# Designing a nanobody against a DUF4180 protein

The target is a DUF4180 domain-containing protein from an uncultured Porphyromonas species.

Target sequence: MKVQTHQVGGRLLAEILSDQVILGTVEDALDLIGNMSYQGFDGVMVYEHNVPPEFFVLRNRLAGEILQKFAQYALSLTLIGDFGPYASPSLRDFIRESNARGQIRFVSTLEEALR

Starting nanobody, numbered sequentially along the chain: QVQLVESGGGLVQAGGSLRLSCAASGNISKIAVMGWYRQTPGSQRELVATIRGFLRGRAGNTNYVDSVKGRFTISGDNAKNTVYLQMSSLKPEDTAVYYCNLQGLPFPKREEYDYWGQGTQVTVSS

Here is the predicted structure of the unmutated complex.
Amino acid sequence: MKVQTHQVGGRLLAEILSDQVILGTVEDALDLIGNMSYQGFDGVMVYEHNVPPEFFVLRNRLAGEILQKFAQYALSLTLIGDFGPYASPSLRDFIRESNARGQIRFVSTLEEALR
Amino acid sequence: QVQLVESGGGLVQAGGSLRLSCAASGNISKIAVMGWYRQTPGSQRELVATIRGFLRGRAGNTNYVDSVKGRFTISGDNAKNTVYLQMSSLKPEDTAVYYCNLQGLPFPKREEYDYWGQGTQVTVSS
């Protein structure tokens, strides 16, 4: 798995560069969190295609379980992509609240993720 | 095999300060997060503050529950394997048993480790 390192102020951020689903299960999240934390990253940035489509179907609880692990281990997560195609009222509300809290962010560009 | 020893609780008047300490001993390599939680009788244990990665010689991100922001400060001392919670401007609603928690890193093995202290009573009088 290829990782691009970004240093933004006092934070070290990992950009995951993969064509694959990286966060398909809670177990995948633990592997990523453990590895990135061990290397000293403060946050991880993944792309929309690095999560399965089921991630955006809130009733299946997959997203909630994955995001809870990032919260538990205090590692920030940013998803980069176009979330308009998944838009439901509940997903829009979830994204808005999540972006307001700031640990888990949904952004459209790498430039926004690095801010 | 990790032991957590808490200290620093007690009785204090509202507006006062206390400093809680939690010393970790034993096989403590690969620690991801340390934190403080609190609990009142009949309620679930709630997060107070966490500090990430301090035991690996690197200052980590801190996180606080909204009700303590600006009043409580979590910090660490890697040389002593100790985490602190400085509590200032204490209010009666801060009265609780405070627990130290230590979470092991799930790396290289995908195993979650979770250690808890015995708890220390903090009582804030009006």

All structures and effects on binding described here are computed rather than measured.

## Trial 1: position 112

In the nanobody's CDR3 loop, Glu112 forms a salt bridge with target Lys69, hydrogen-bonds to Gln72 and Tyr73, and rests against Leu30. What does changing glutamate 112 to glycine do?

The substitution is predicted to be deleterious, so the starting design remains the current lead. Gly112 only grazes target Tyr73, and nearby binder contacts rearrange. Losing the carboxylate's interactions is the likely cost.

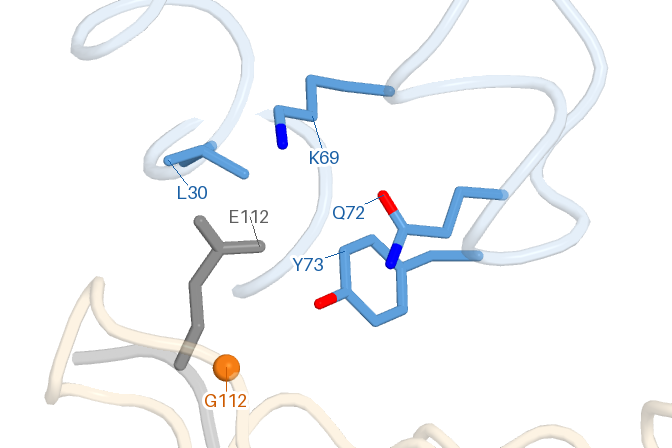
Glutamate 112 to glycine, with the old side chain in gray, the new residue in orange, and target Leu30, Lys69, Gln72 and Tyr73 in blue. Each close-up shows one of several predicted models, with close polar atoms joined by dashes; the description keeps to bonds found in a majority of the models.

## Trial 2: position 106

Pro106, also in CDR3, lies against target Gly34 and Tyr73. How does proline 106 to alanine fare?

The variant is predicted to bind better and becomes the current lead. Ala106 has no steady contact, but the pose shifts: binder Ile31 settles against target Gly34, Ser37 and Tyr73, while binder Val33 and Arg52 lose contacts. Removing proline's rigid ring may let the nanobody seat differently.

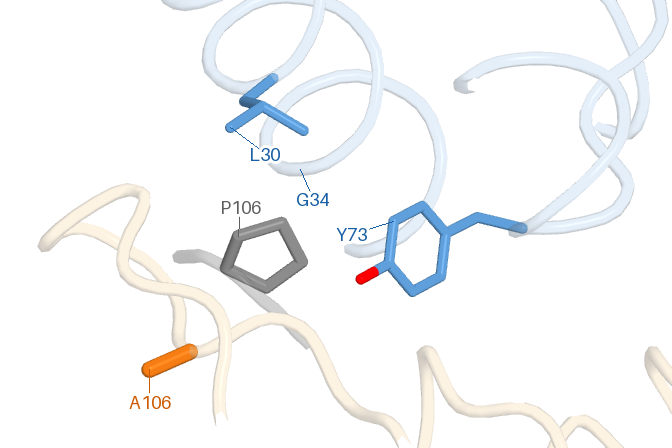
Proline 106 to alanine, with target Leu30, Gly34 and Tyr73.

## Trial 3: positions 52 and 110

Arg52 in CDR2 now hydrogen-bonds to the backbone of target Gln72. Arg110 in CDR3 touches target Glu27 and forms a salt bridge with Asp31. What follows from arginine 52 to lysine together with arginine 110 to leucine?

The pair is computed to be favorable, and both are carried forward. Lys52 bonds to the backbone of target Ala71 and touches Ala74, while Leu110 lies along target Glu27, Leu30 and Asp31. The salt bridge appears dispensable, but neither substitution can be credited alone.

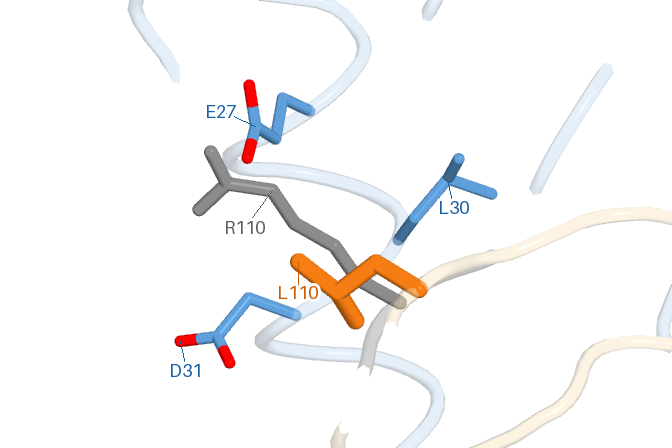
Arginine 110 to leucine, with target Glu27, Leu30 and Asp31.

## Trial 4: position 31

Ile31 in CDR1 nestles against target Gly34, Ser37, Tyr38 and Tyr73. What is the effect of isoleucine 31 to leucine?

This design is predicted to bind worse, so isoleucine stays. Leu31 keeps target Ser37 and Tyr38 but loses Gly34 and Tyr73. The two side chains are the same size, which suggests that isoleucine's branch near the backbone fits this helical surface better.

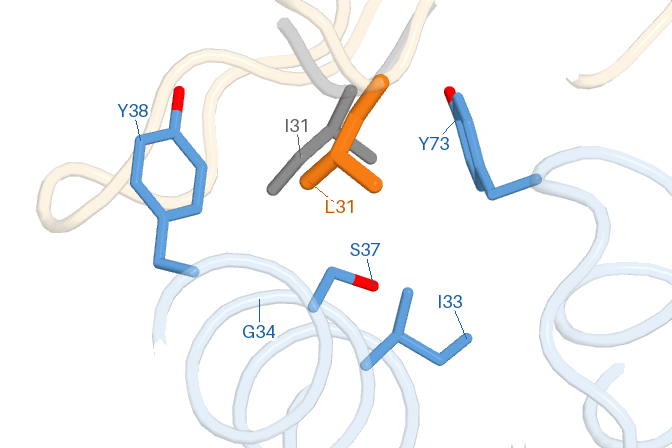
Isoleucine 31 to leucine, with target Ile33, Gly34, Ser37, Tyr38 and Tyr73.

## Trial 5: position 110

Binder Leu110 touches Glu27, Leu30 and Asp31 on a target helix. What happens on changing leucine 110 to threonine?

The substitution is predicted to be roughly neutral, and the current lead stands. Thr110 loses target Glu27, keeps Leu30 and Asp31, and adds a hydrogen bond to Asp31. This partly acidic, partly hydrophobic patch seems to accept either kind of contact.

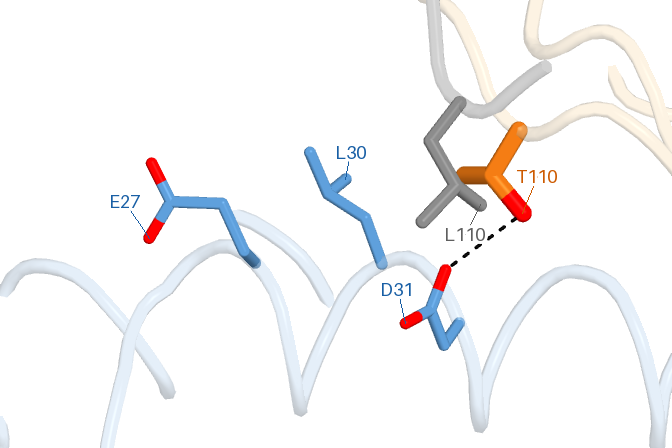
Leucine 110 to threonine, with target Glu27, Leu30 and Asp31.

## Trial 6: position 107

Phe107 in CDR3 covers target Gly34, Asn35 and Tyr38. How does the design respond to phenylalanine 107 to histidine?

The change is computed to be unfavorable and is dropped. His107 touches only target Tyr38, and binder Ile31 and Leu110 lose some packing. Glycine leaves an open patch on a helix, which the smaller, more polar ring probably covers less well.

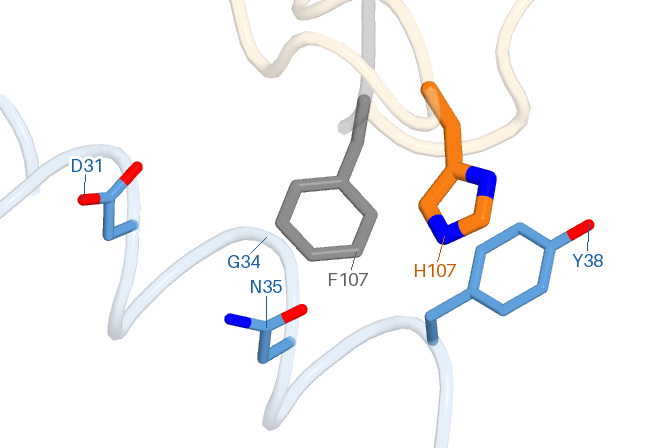
Phenylalanine 107 to histidine, with target Asp31, Gly34, Asn35 and Tyr38.

## Trial 7: position 107

With binder Phe107 still over target Gly34, Asn35 and Tyr38, what does phenylalanine 107 to leucine do?

The variant is predicted to bind far worse, so phenylalanine stays. Leu107 reaches target Gly34 and Tyr38 but not Asn35, and binder Ile31 and Leu110 again lose contacts. Hydrophobicity alone seems insufficient here, and a broad, flat ring may be needed.

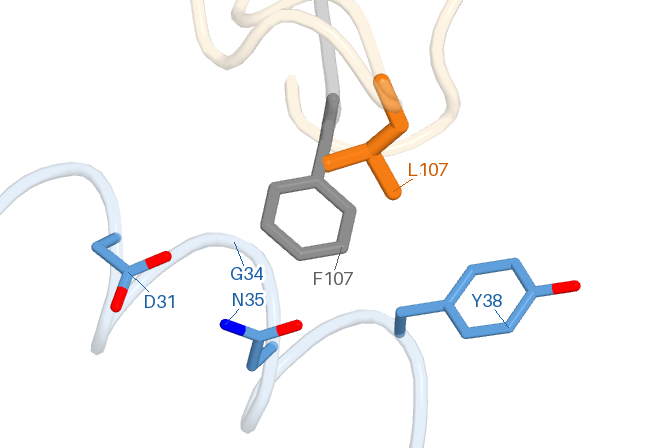
Phenylalanine 107 to leucine, with target Asp31, Gly34, Asn35 and Tyr38.

## Trial 8: position 105

Leu105 in CDR3 sits against target Leu30 and Tyr73. What comes of leucine 105 to tyrosine?

The substitution is predicted to be strongly deleterious and is not kept. The nanobody can no longer be placed reliably, so its new contacts are unknown. A longer side chain with a polar tip may not fit this hydrophobic spot.

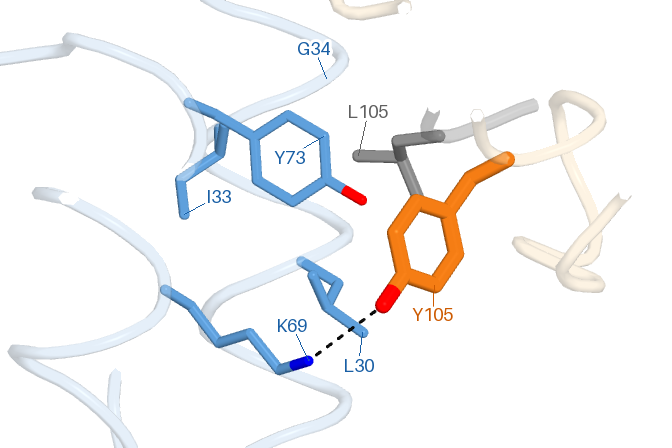
Leucine 105 to tyrosine, with target Leu30, Ile33, Gly34, Lys69 and Tyr73.

## Trial 9: position 112

In the current lead, Glu112 pairs with target Lys69, hydrogen-bonds to Tyr73, and lies against Leu30 and Tyr73. How does glutamate 112 to phenylalanine fare?

It is computed to be highly unfavorable, and glutamate stays. No trustworthy pose emerges. A phenyl ring can supply neither the salt bridge nor the hydrogen bond, and its bulk may add to the cost.

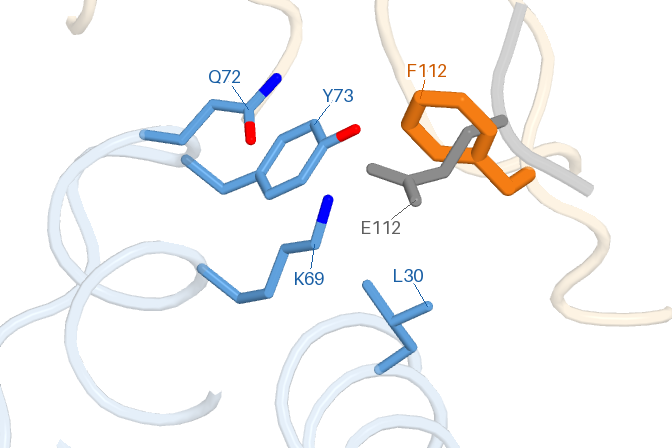
Glutamate 112 to phenylalanine, with target Leu30, Lys69, Gln72 and Tyr73.

## Trial 10: position 105

Binder Leu105 contacts target Leu30 and Tyr73. What is the effect of leucine 105 to proline?

Much worse binding is predicted, leaving the current lead unchanged. The variant's placement is uncertain. Proline restricts the backbone and lacks leucine's reach, so it could disturb both loop shape and packing.

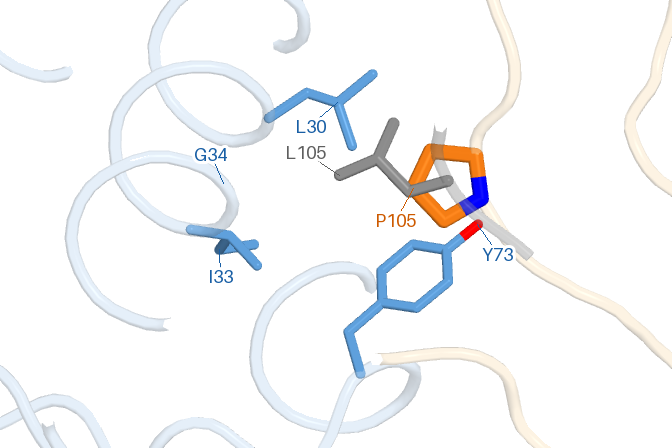
Leucine 105 to proline, with the variant laid onto the earlier design's pose beside target Leu30, Ile33, Gly34 and Tyr73.

## Trial 11: position 30

Lys30 in CDR1 only brushes target Tyr38. What happens on changing lysine 30 to phenylalanine?

The substitution is predicted to be strongly beneficial and joins the current lead. Phe30 itself makes no steady contact with the target. Binder Val33 gains target Tyr73, and binder Lys52 trades its bond to Ala71 for bonds to Ser37 and the Tyr73 backbone. Binder Ile31 and Leu110 lose target Tyr73 and Glu27, respectively. An indirect effect on loop shape is possible, but the contacts do not clearly explain so large a gain.

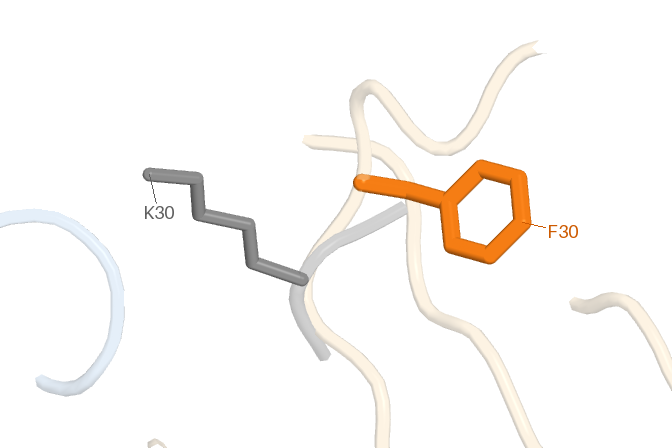
Lysine 30 to phenylalanine, with no target residue close enough to be drawn.

## Trial 12: position 112

Binder Glu112 retains its salt bridge to target Lys69, its hydrogen bond to Tyr73 and its contact with Leu30. What does glutamate 112 to aspartate do?

The variant is predicted to bind far worse and is set aside. Its pose cannot be settled. Aspartate keeps the charge but is one carbon shorter, which suggests that the carboxylate's reach matters.

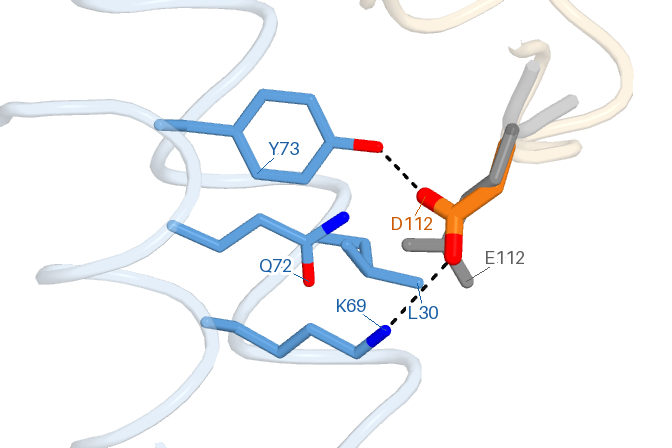
Glutamate 112 to aspartate, with target Leu30, Lys69, Gln72 and Tyr73.

## Trial 13: positions 110 and 112

Binder Leu110 touches target Leu30 and Asp31, while binder Glu112 engages target Leu30, Lys69 and Tyr73. What follows from leucine 110 to arginine with glutamate 112 to methionine?

Together they are computed to be very unfavorable, and neither is kept. There is no dependable pose to inspect. Earlier trials make the lost glutamate the likelier cause, although this trial cannot separate the two.

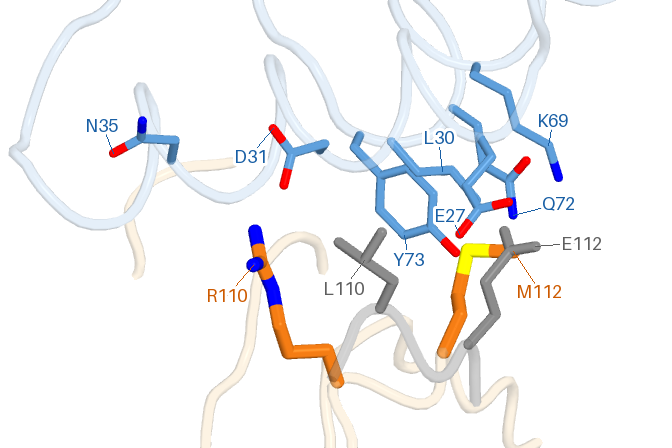
Leucine 110 to arginine and glutamate 112 to methionine, laid onto the earlier design's pose near target residues including Leu30, Asp31, Lys69 and Tyr73.

## Trial 14: positions 107 and 110

Binder Phe107 covers target Gly34, Asn35 and Tyr38, and binder Leu110 meets Leu30 and Asp31 on the same helix. How does phenylalanine 107 to leucine fare alongside leucine 110 to methionine?

The combination is predicted to be strongly deleterious and is discarded. Leu107 touches only target Tyr38, Met110 spreads over target Leu30, Asp31, Gly34 and Asn35, and binder Gly104 loses its backbone hydrogen bond to target Tyr73. Leu107 alone was costly in trial 7, and methionine apparently cannot compensate.

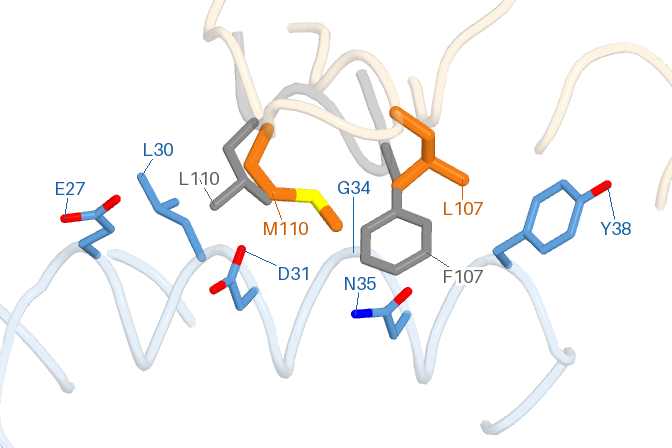
Phenylalanine 107 to leucine and leucine 110 to methionine, with target Glu27, Leu30, Asp31, Gly34, Asn35 and Tyr38.

## Trial 15: position 107

The ring of binder Phe107 spans target Gly34, Asn35 and Tyr38. What comes of phenylalanine 107 to asparagine?

This design is predicted to bind much worse, so the current lead holds. Asn107 touches target Gly34 and hydrogen-bonds to Asn35 but loses Tyr38. The new bond probably cannot replace broad aromatic packing.

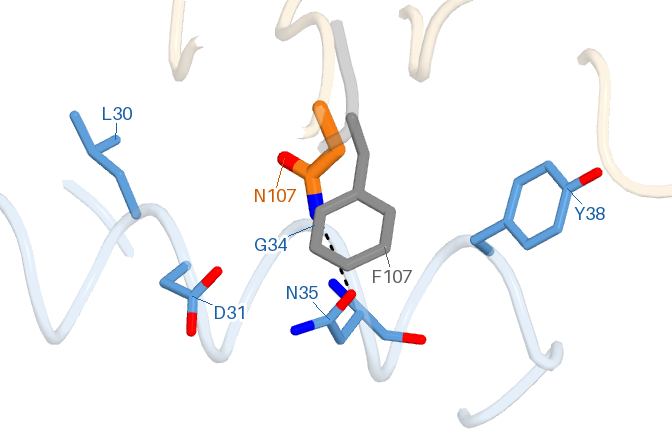
Phenylalanine 107 to asparagine, with target Leu30, Asp31, Gly34, Asn35 and Tyr38.

## Trial 16: position 110

Binder Leu110 rests on target Leu30 and Asp31. What is the effect of leucine 110 to lysine?

Predicted binding is about the same, and leucine stays. Lys110 keeps those contacts and forms salt bridges with target Glu27 and Asp31, while binder Phe107 loses target Tyr38. That loss, or the cost of stripping water from the charges, may offset the new pairing.

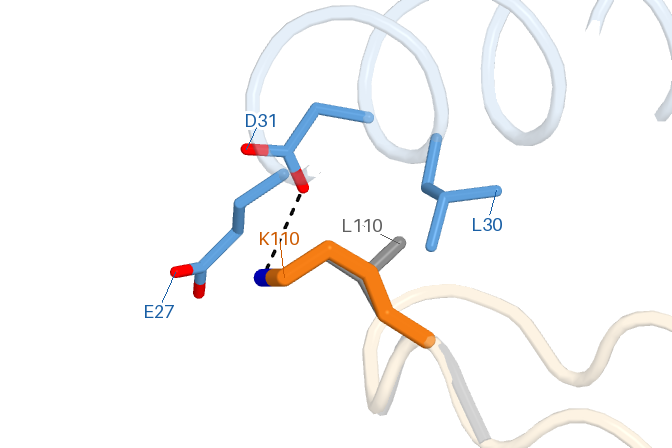
Leucine 110 to lysine, with target Glu27, Leu30 and Asp31.

## Trial 17: position 56

Arg56 in CDR2 makes only glancing contact with target Tyr38. How does the design respond to arginine 56 to phenylalanine?

The substitution is computed to be highly unfavorable and is dropped. Phe56 finds no lasting contact, while binder Asn61 gains a hydrogen bond to target Asp42. These contacts do not explain the result.

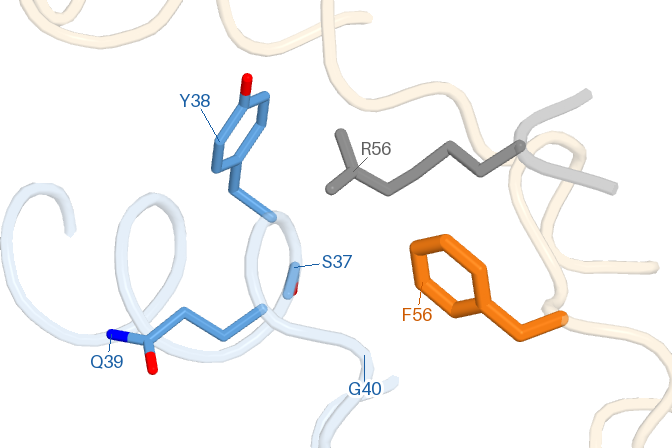
Arginine 56 to phenylalanine, with the old binder laid onto the new pose beside target Ser37, Tyr38, Gln39 and Gly40.

## The best design

The best design carries lysine 30 to phenylalanine, arginine 52 to lysine, proline 106 to alanine and arginine 110 to leucine. It is predicted to bind far better than the starting nanobody, with a confidently modelled interface.

Final sequence: QVQLVESGGGLVQAGGSLRLSCAASGNISFIAVMGWYRQTPGSQRELVATIKGFLRGRAGNTNYVDSVKGRFTISGDNAKNTVYLQMSSLKPEDTAVYYCNLQGLAFPKLEEYDYWGQGTQVTVSS

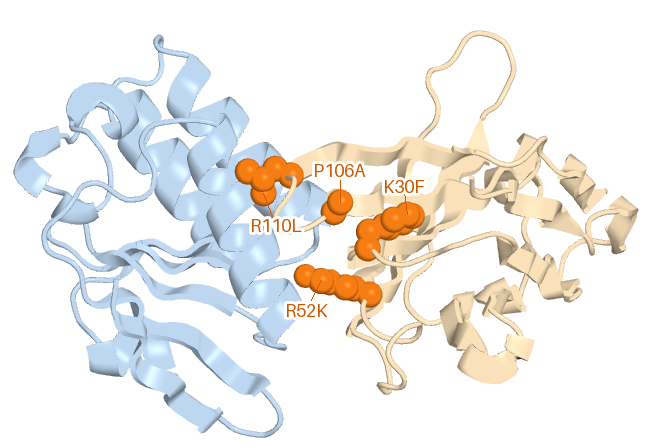
The final complex, with the target in pale blue, the binder in pale orange, and side chains that differ from the start as orange spheres.

## What this target wants from a binder

The predictions favor a CDR3 closely fitted to the target's helices. They favor glutamate at binder position 112, reaching target Lys69 and Tyr73; phenylalanine at 107, covering target Gly34, Asn35 and Tyr38; and leucine at 105, against target Leu30, Ile33 and Tyr73. Binder Gln103 and the Gly104 backbone add hydrogen bonds to target Gln72 and Tyr73, respectively, though neither was varied.

Around this core, binder position 31 prefers isoleucine to leucine. Binder Lys52 bonds to target Ser37 and the backbone of Tyr73 and Ala74, but its own contribution was never isolated. Binder Ala106 and Phe30 are favored without steady contacts, probably through loop shape or pose. Position 110 is tolerant, with threonine and lysine each faring about as well as leucine.

The predictions argue against shortening or neutralizing the binder's Glu112, replacing Phe107 with smaller or more polar residues, and placing tyrosine or proline at 105 or phenylalanine at 56. Even conservative substitutions can weaken predicted binding, and an added hydrogen bond or salt bridge does not ensure a gain.